# Mutating a minibinder against a Ralstonia oxidoreductase

The target is the N-terminal part of a probable truncated oxidoreductase from Ralstonia pseudosolanacearum. The site considered here combines several β-strands with nearby helical and loop residues.

Target sequence: MKRVQFDRYGSADAMRVGKYEVRQPKRGQVLVRVKAAAINPLDWKQRQGAMRLFMDKRFPKGMGSDFAGVVEAVGEGVDTFHVGDEVLGTMDVKRPGAFAEALVTASTNLVSCSVVNWSKFT

The 75-residue starting binder: QESEFTLEKEIIDGKDVYILTDKNTGEKYYAFYDGEYLLVRKGDKAVLIPRSQIKNEKQMLRLAIKFVKIFFLNQ

The two are predicted to dock like this:
């Protein structure tokens, strides 16, 4: 799996696309195949170290907070979502990673969503 | 976080409609409840979020902004 990650706090030159292993979802978790992610000021604040007191100490770190995607797998005890569900969510501040092909997150970080086209009625 | 949208609330046909205006483009997006769903709409596209998953107005507005960013601004 590929994601945007950074190996140290710093400017945009600290970012790279890297390989990472997406783990199977544990109890209460959901694996999401990412379809879209939003760019937020929080993303570069996290990369620059402004949030370091709240973040995991290990590197490399993922980037991206807000995402939409499709549920690929559910961990034990997850009854609120099923494989194939469309979802929107936000990564925990401690563990960003929405700029990725897939991610694992707590089911409580997700809501269901559906995209529709309205027909114009004259 | 720093808001990239202005927020206005209007009453349209007896319903609360939240108008999100992108500060950069002036584009407007509309968020309102319609039955069991929150709709976040621009033009002929909308996204439906089950009302039962929304606990309060602050969460509703945060979801609407996130949705606009993902589905209408994500390029």
């Amino acid at each position: 799996m590929k994601r945007v990650q950074f190996d140290r706090y710093g400017s945009a030159d600290a970012m790279r696309v890297g390989k990472y292993e997406v783990r199977q979802p544990k109890r209460g978790q959901v694996l999401v195949r990412v379809k879209a992610a939003a760019i937020n000021p929080l993303d570069w604040k996290q990369r620059q170290g402004a949030m370091r007191l709240f973040m995991d100490k290990r590197f490399p770190k993922g980037m991206g907070s807000d995402f939409a995607g499709v549920v690929e797998a559910v961990g034990e005890g997850v009854d609120t979502f099923h494989v194939g569900d469309e979802v929107l969510g936000t990564m925990d501040v401690k563990r960003p990673g929405a700029f990725a092909e897939a991610l694992v997150t707590a089911s409580t970080n997700l809501v269901s969503c559906s995209v529709v086209n309205w027909s114009k009625f004259t | 976080q720093e808001s990239e949208f202005t927020l206005e609330k209007e009453i349209i046909d007896g319903k609360d409609v939240y108008i999100l205006t992108d500060k950069n483009t002036g584009e407007k997006y509309y968020a309102f409840y319609d039955g069991e769903y929150l709709l976040v709409r621009k033009g002929d596209k909308a996204v439906l979020i089950p009302r039962s998953q929304i606990k309060n107005e602050k969460q509703m507005l945060r979801l609407a902004i996130k949705f606009v960013k993902i589905f209408f601004l994500n390029q």

Every structure and binding effect here is computed, and none is measured. Each candidate is made from the best design so far, called the reference, and compared with it. Mutations are always in the binder.

## Glu4 to Met and Asp44 to Lys

What happens when two acidic loop residues give way to a hydrophobic one and a basic one? Predicted affinity is about the same. Neither this candidate nor the starting design settles into a reliable position on the target, so there are no contacts to compare.

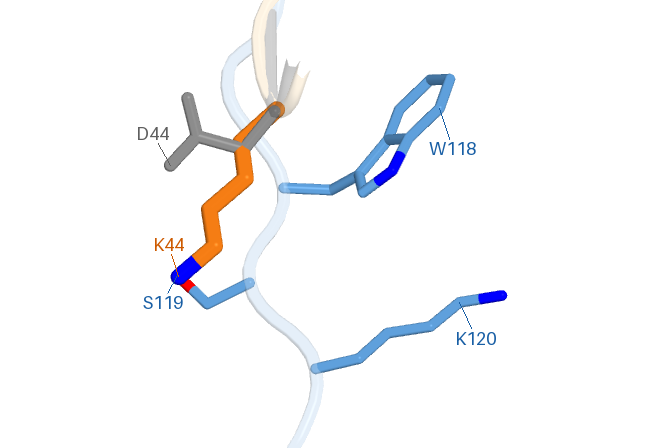
Asp44 to Lys beside target Trp118, Ser119 and Lys120, with the old side chain gray, the new one orange and target residues blue. The close-ups each come from a single predicted structure, whose polar contacts are dashed; only those that persist from model to model count as bonds in the text.

## Asp44 to Glu and Lys66 to Arg

Does it matter if loop residue 44 and helix residue 66 grow while keeping their charges? The calculation sees little difference, and the binder's placement stays uncertain.

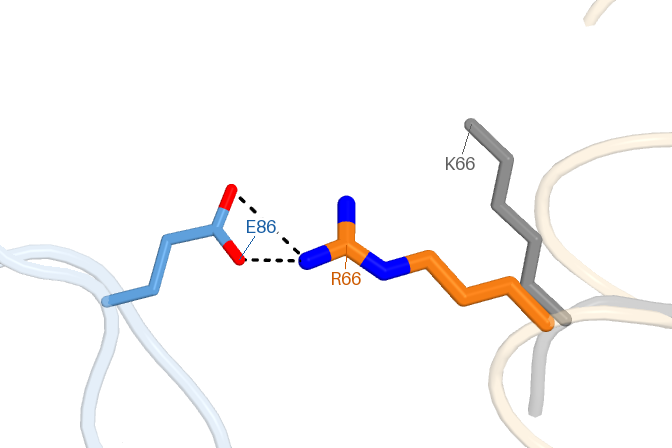
Lys66 to Arg near target Glu86, with the old binder laid onto the new pose.

## Arg41 to Lys and Ala46 to Leu

How do a smaller basic residue in strand 4 and a bulkier hydrophobic one in strand 5 fare? The pair is expected to hurt. With no trustworthy pose before or after, contacts cannot explain why.

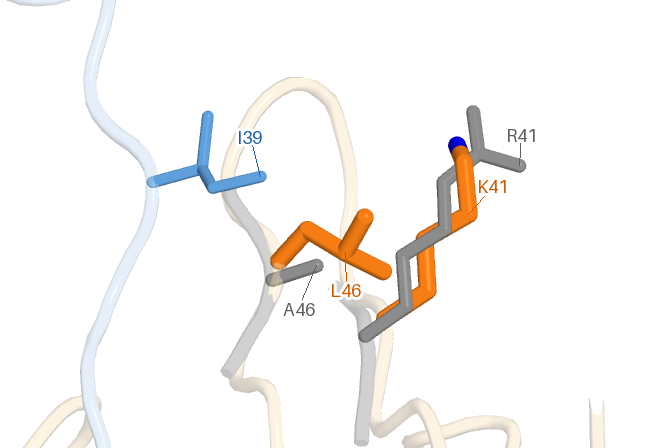
Ala46 to Leu and Arg41 to Lys with target Ile39, the old binder laid onto the new pose.

## Arg41 to Gln and Val47 to Pro

What about removing strand 4's charge at position 41 and putting proline in strand 5? Both together are predicted to be tolerated. Proline lacks the backbone NH used in strand pairing, but there is no dependable interface on which to judge it.

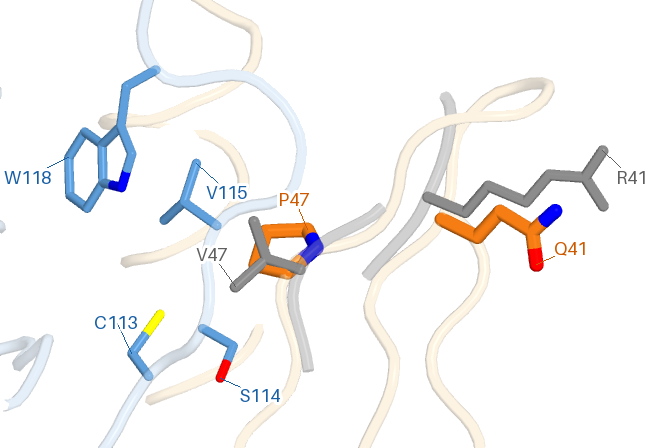
Val47 to Pro and Arg41 to Gln with target Cys113, Ser114, Val115 and Trp118.

## Lys45 to Ala and Leu48 to Ile

Does trimming one strand 5 residue and making another β-branched change anything? The candidate comes out roughly level in the prediction. Isoleucine generally suits strands, yet the pose remains unresolved.

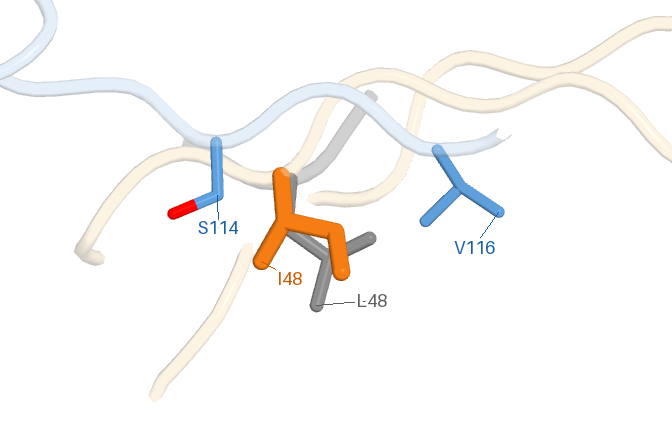
Leu48 to Ile beside target Ser114 and Val116.

## Gln1 to His and Lys45 to Phe

And rings at the N-terminus and in strand 5? Predicted affinity hardly moves. Phenylalanine offers hydrophobic surface, but the binder still has no well-defined position.

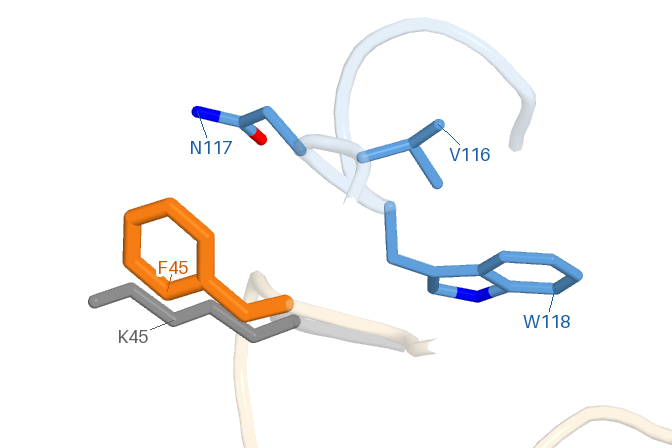
Lys45 to Phe near target Val116, Asn117 and Trp118.

## Gln1 to Asp and Asp13 to Lys

What does rearranging charge in two loops do? The calculation has no real preference. Neither new side chain keeps a consistent contact with the target.

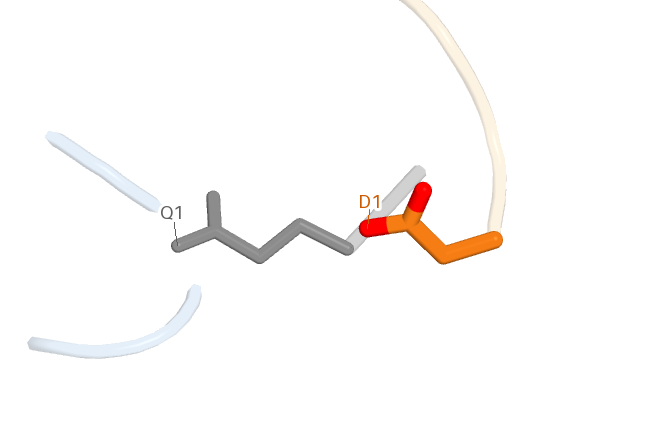
Gln1 to Asp, with the old binder laid onto the new pose and no target residue close enough to draw.

## Leu48 to Ile and Arg62 to Lys

How do conservative swaps in strand 5 and the helix compare? They are predicted to be neutral, so the starting design remains the reference. Ile48 does form a backbone hydrogen bond with target Ser114 and rests against Ser114 and Val116, while Lys62 finds no lasting partner. A plausible local contact need not improve the whole design.

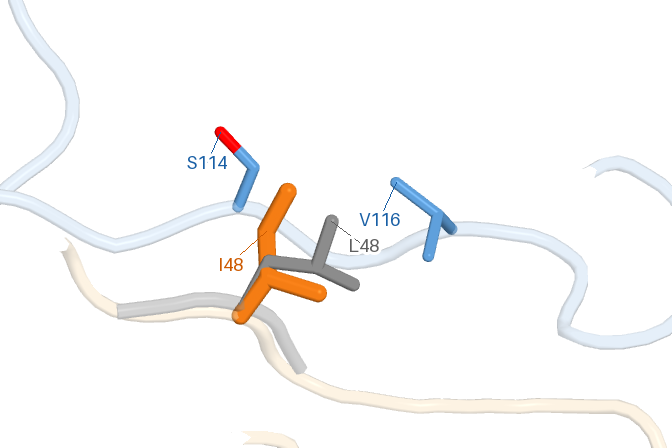
Leu48 to Ile next to target Ser114 and Val116.

## Gln59 to His and Phe67 to Ile

What follows from adding a ring at one helix position and removing one at another? Predicted affinity is much higher, and this candidate becomes the reference.

Where the starting design had no reliable pose, binder Ile67 now sits against target Leu88, and His59 just grazes target Val111. A compact aliphatic side chain may let the helix seat better than phenylalanine does, though the two mutations are not tested separately.

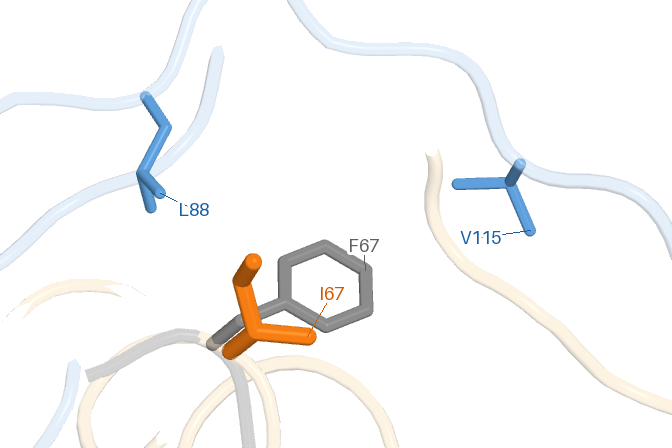
Phe67 to Ile beside target Leu88 and Val115.

## Asp34 to Tyr and Ile70 to Phe

How does the design respond to aromatics in strand 3 and the helix? It comes out ahead in the prediction, and both mutations carry forward into the new reference.

Asp34 has no steady partner, whereas Tyr34 lies against target Trp118, Phe121 and Thr122. Ile70 meets target Asp66, Phe67 and Ala68; Phe70 keeps these and also reaches Ala36, Ala37, Ala38 and Leu88. Small alanines leave room for a flat ring, so either mutation could contribute.

Binder Phe32 and Leu39 also gain contact with target Trp118, and Asp44 trades its packing there for a hydrogen bond to target Ser119. Binder Ile49 and Gln53 lose packing against target Cys113 and Ser112, respectively.

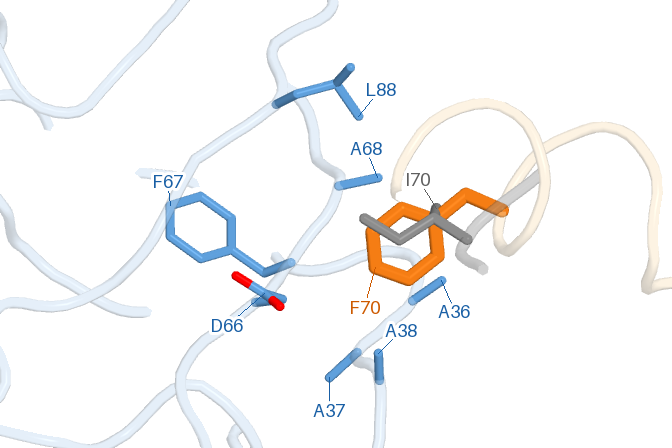
Ile70 to Phe among target Ala36, Ala37, Ala38, Asp66, Phe67, Ala68 and Leu88.

## Leu7 to Ile and Arg62 to Met

What of an isomer swap in strand 1 and a lost charge in the helix? These are predicted to be tolerated, leaving the reference in place. Neither position steadily touches the target before or after, and a new contact between binder Gln1 and target Pro41 brings no evident gain.

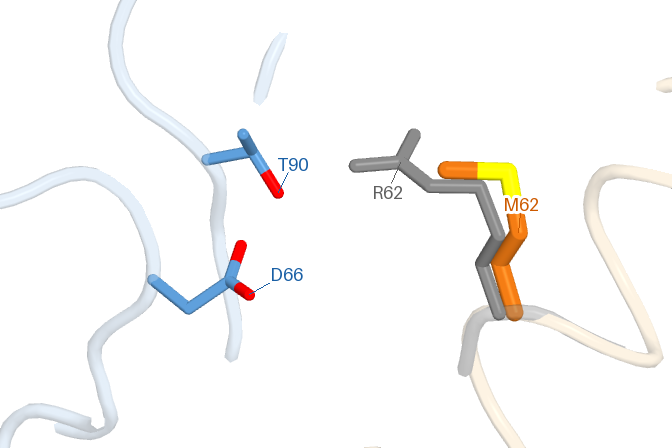
Arg62 to Met near target Asp66 and Thr90.

## Phe32 to Ile and Arg41 to Tyr

What if strand 3 loses an aromatic and strand 4 gains one? The calculation disfavors the exchange. Both positions still touch target Trp118, but binder Tyr34 loses Trp118 and Phe121, and Asp44 loses its hydrogen bond to target Ser119. New packing by binder Asp44, Ala46 and Ile49 apparently does not compensate. The arrangement around the tryptophan seems to matter more than simply touching it.

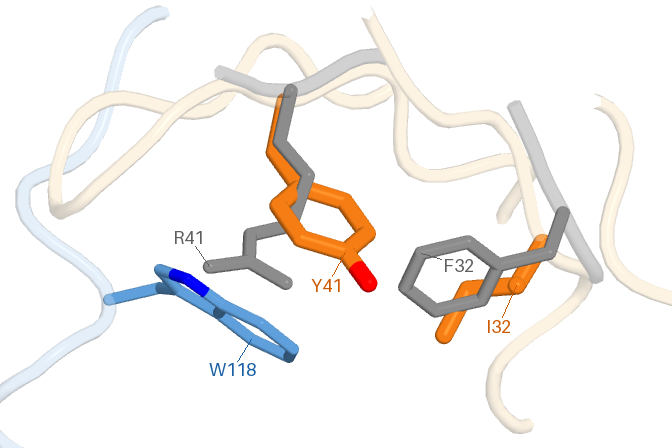
Arg41 to Tyr and Phe32 to Ile around target Trp118.

## Leu39 to Arg and Ala46 to Arg

How do arginines in strands 4 and 5 fare? They are predicted to be severely damaging. Leu39 nestles against target Trp118 and Phe121, but Arg39 holds no contact. Binder Phe32 and Tyr34 lose their contacts with those rings too.

Arg46 preserves alanine's backbone hydrogen bond to target Val116 and adds packing there. The likelier culprit is a charge replacing leucine in a hydrophobic cluster, although Arg46 may share the blame.

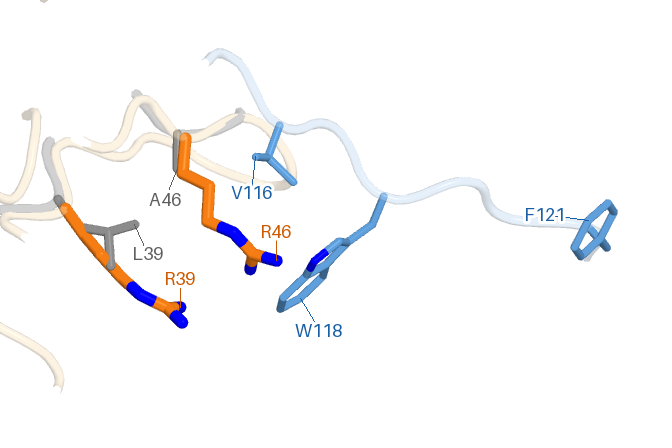
Ala46 to Arg and Leu39 to Arg with target Val116, Trp118 and Phe121.

## Leu48 to Val and Phe70 to Trp

What comes of a shorter strand 5 residue and a larger ring on the helix? Predicted affinity is lower. Val48 retains leucine's backbone bond to target Ser114 and its contacts with Val116 and Phe121, adding packing against Ser114. Trp70 meets the same residues as Phe70, and binder Ile49 and Leu63 even gain contacts. The contacts do not explain the decline; tryptophan may be too bulky, or valine too short.

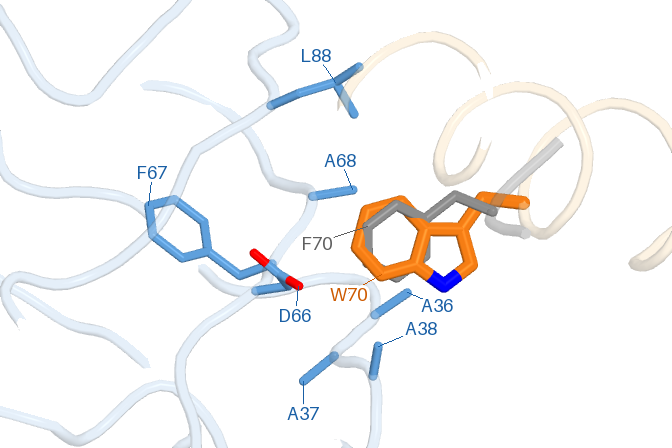
Phe70 to Trp among target Ala36, Ala37, Ala38, Asp66, Phe67, Ala68 and Leu88.

## Gly43 to Asn and Lys45 to Arg

What is the effect of adding a side chain in the loop and swapping basic residues in strand 5? The candidate comes out behind in the prediction. Position 43 only brushes target Trp118 either way. Lys45 rests on target Val115, while Arg45 merely skims Val115 and Val116. Looser packing could be responsible, as could the loss of glycine's flexibility.

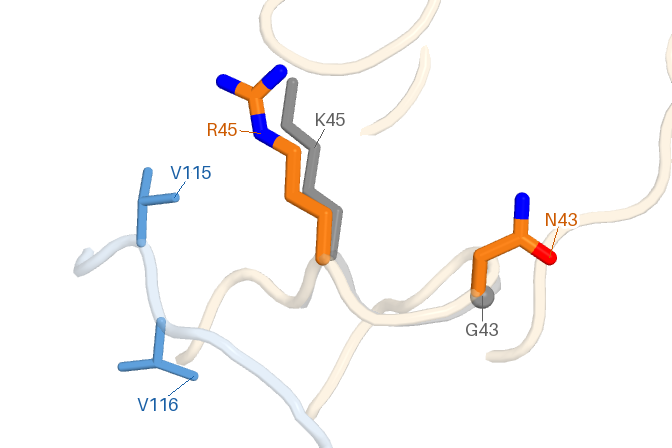
Lys45 to Arg and Gly43 to Asn near target Val115 and Val116.

## Ala46 to Gln and Phe70 to Ile

What happens with a polar side chain in strand 5 and isoleucine back on the helix? This is expected to hurt a great deal. Ile70 keeps target Ala36, Asp66 and Phe67 but gives up Ala37, Ala38, Ala68 and Leu88.

Gln46 maintains the backbone bond to target Val116 and adds packing there, yet binder Phe32 loses target Trp118, and Tyr34 loses both Trp118 and Phe121. The same losses accompany Arg46, so a long side chain here may disturb the cluster. Neither mutation is isolated.

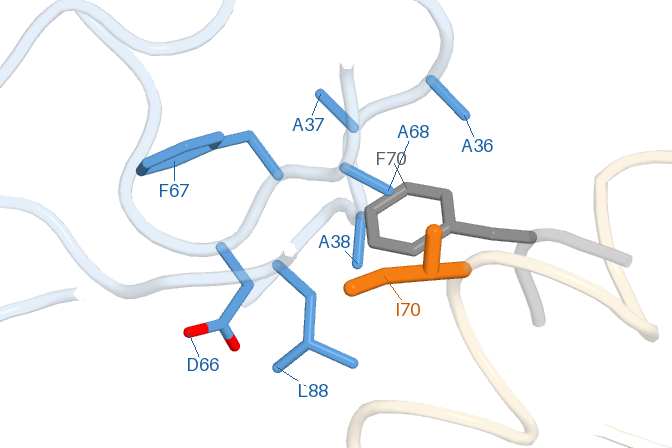
Phe70 to Ile among target Ala36, Ala37, Ala38, Asp66, Phe67, Ala68 and Leu88.

## The resulting design

The best design combines Gln59 to His and Phe67 to Ile with Asp34 to Tyr and Ile70 to Phe. Its predicted affinity is far higher than the starting design's, and its interface is modelled with confidence.

Its sequence: QESEFTLEKEIIDGKDVYILTDKNTGEKYYAFYYGEYLLVRKGDKAVLIPRSQIKNEKHMLRLAIKIVKFFFLNQ

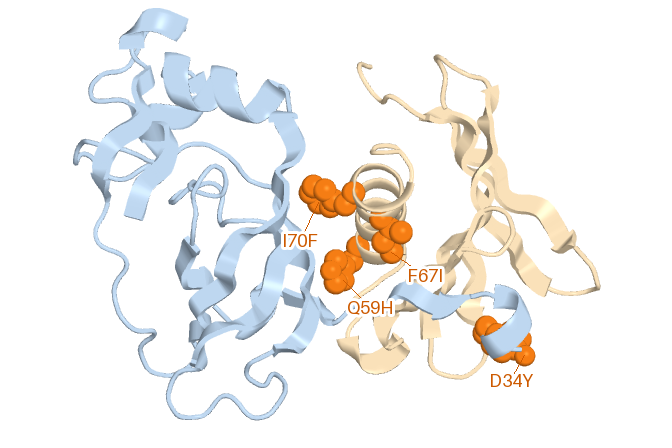
The whole final complex, with the target pale blue, the binder pale orange and side chains that differ from the start as orange spheres.

## What this target wants

The predictions favor hydrophobic and aromatic side chains around target Trp118 and Phe121, supplied by binder Phe32, Tyr34 and Leu39, with Tyr37 and Arg41 alongside. Next to these, the binder pairs with the target's backbone: Leu48 with Ser114, Ala46 with Val116 and Asp44 with Trp118.

On the binder's helix, they favor aliphatic Ile67 against target Leu88 and a phenylalanine at position 70 over the alanine-rich patch, with Phe71 reaching target Leu88, Cys113 and Val115. Polar contacts complete the modelled interface: binder Lys66 forms a salt bridge with target Asp66, while binder Gln53 and Asp44 hydrogen bond to target Ser112 and Ser119, respectively.

The calculation disfavors candidates with a charge at binder position 39, anything larger than alanine at 46, or tryptophan or isoleucine in place of Phe70. Because mutations come in pairs, these are cautions rather than individual verdicts. The most consistent predicted warning sign is Tyr34 losing contact with the target's Trp118 and Phe121.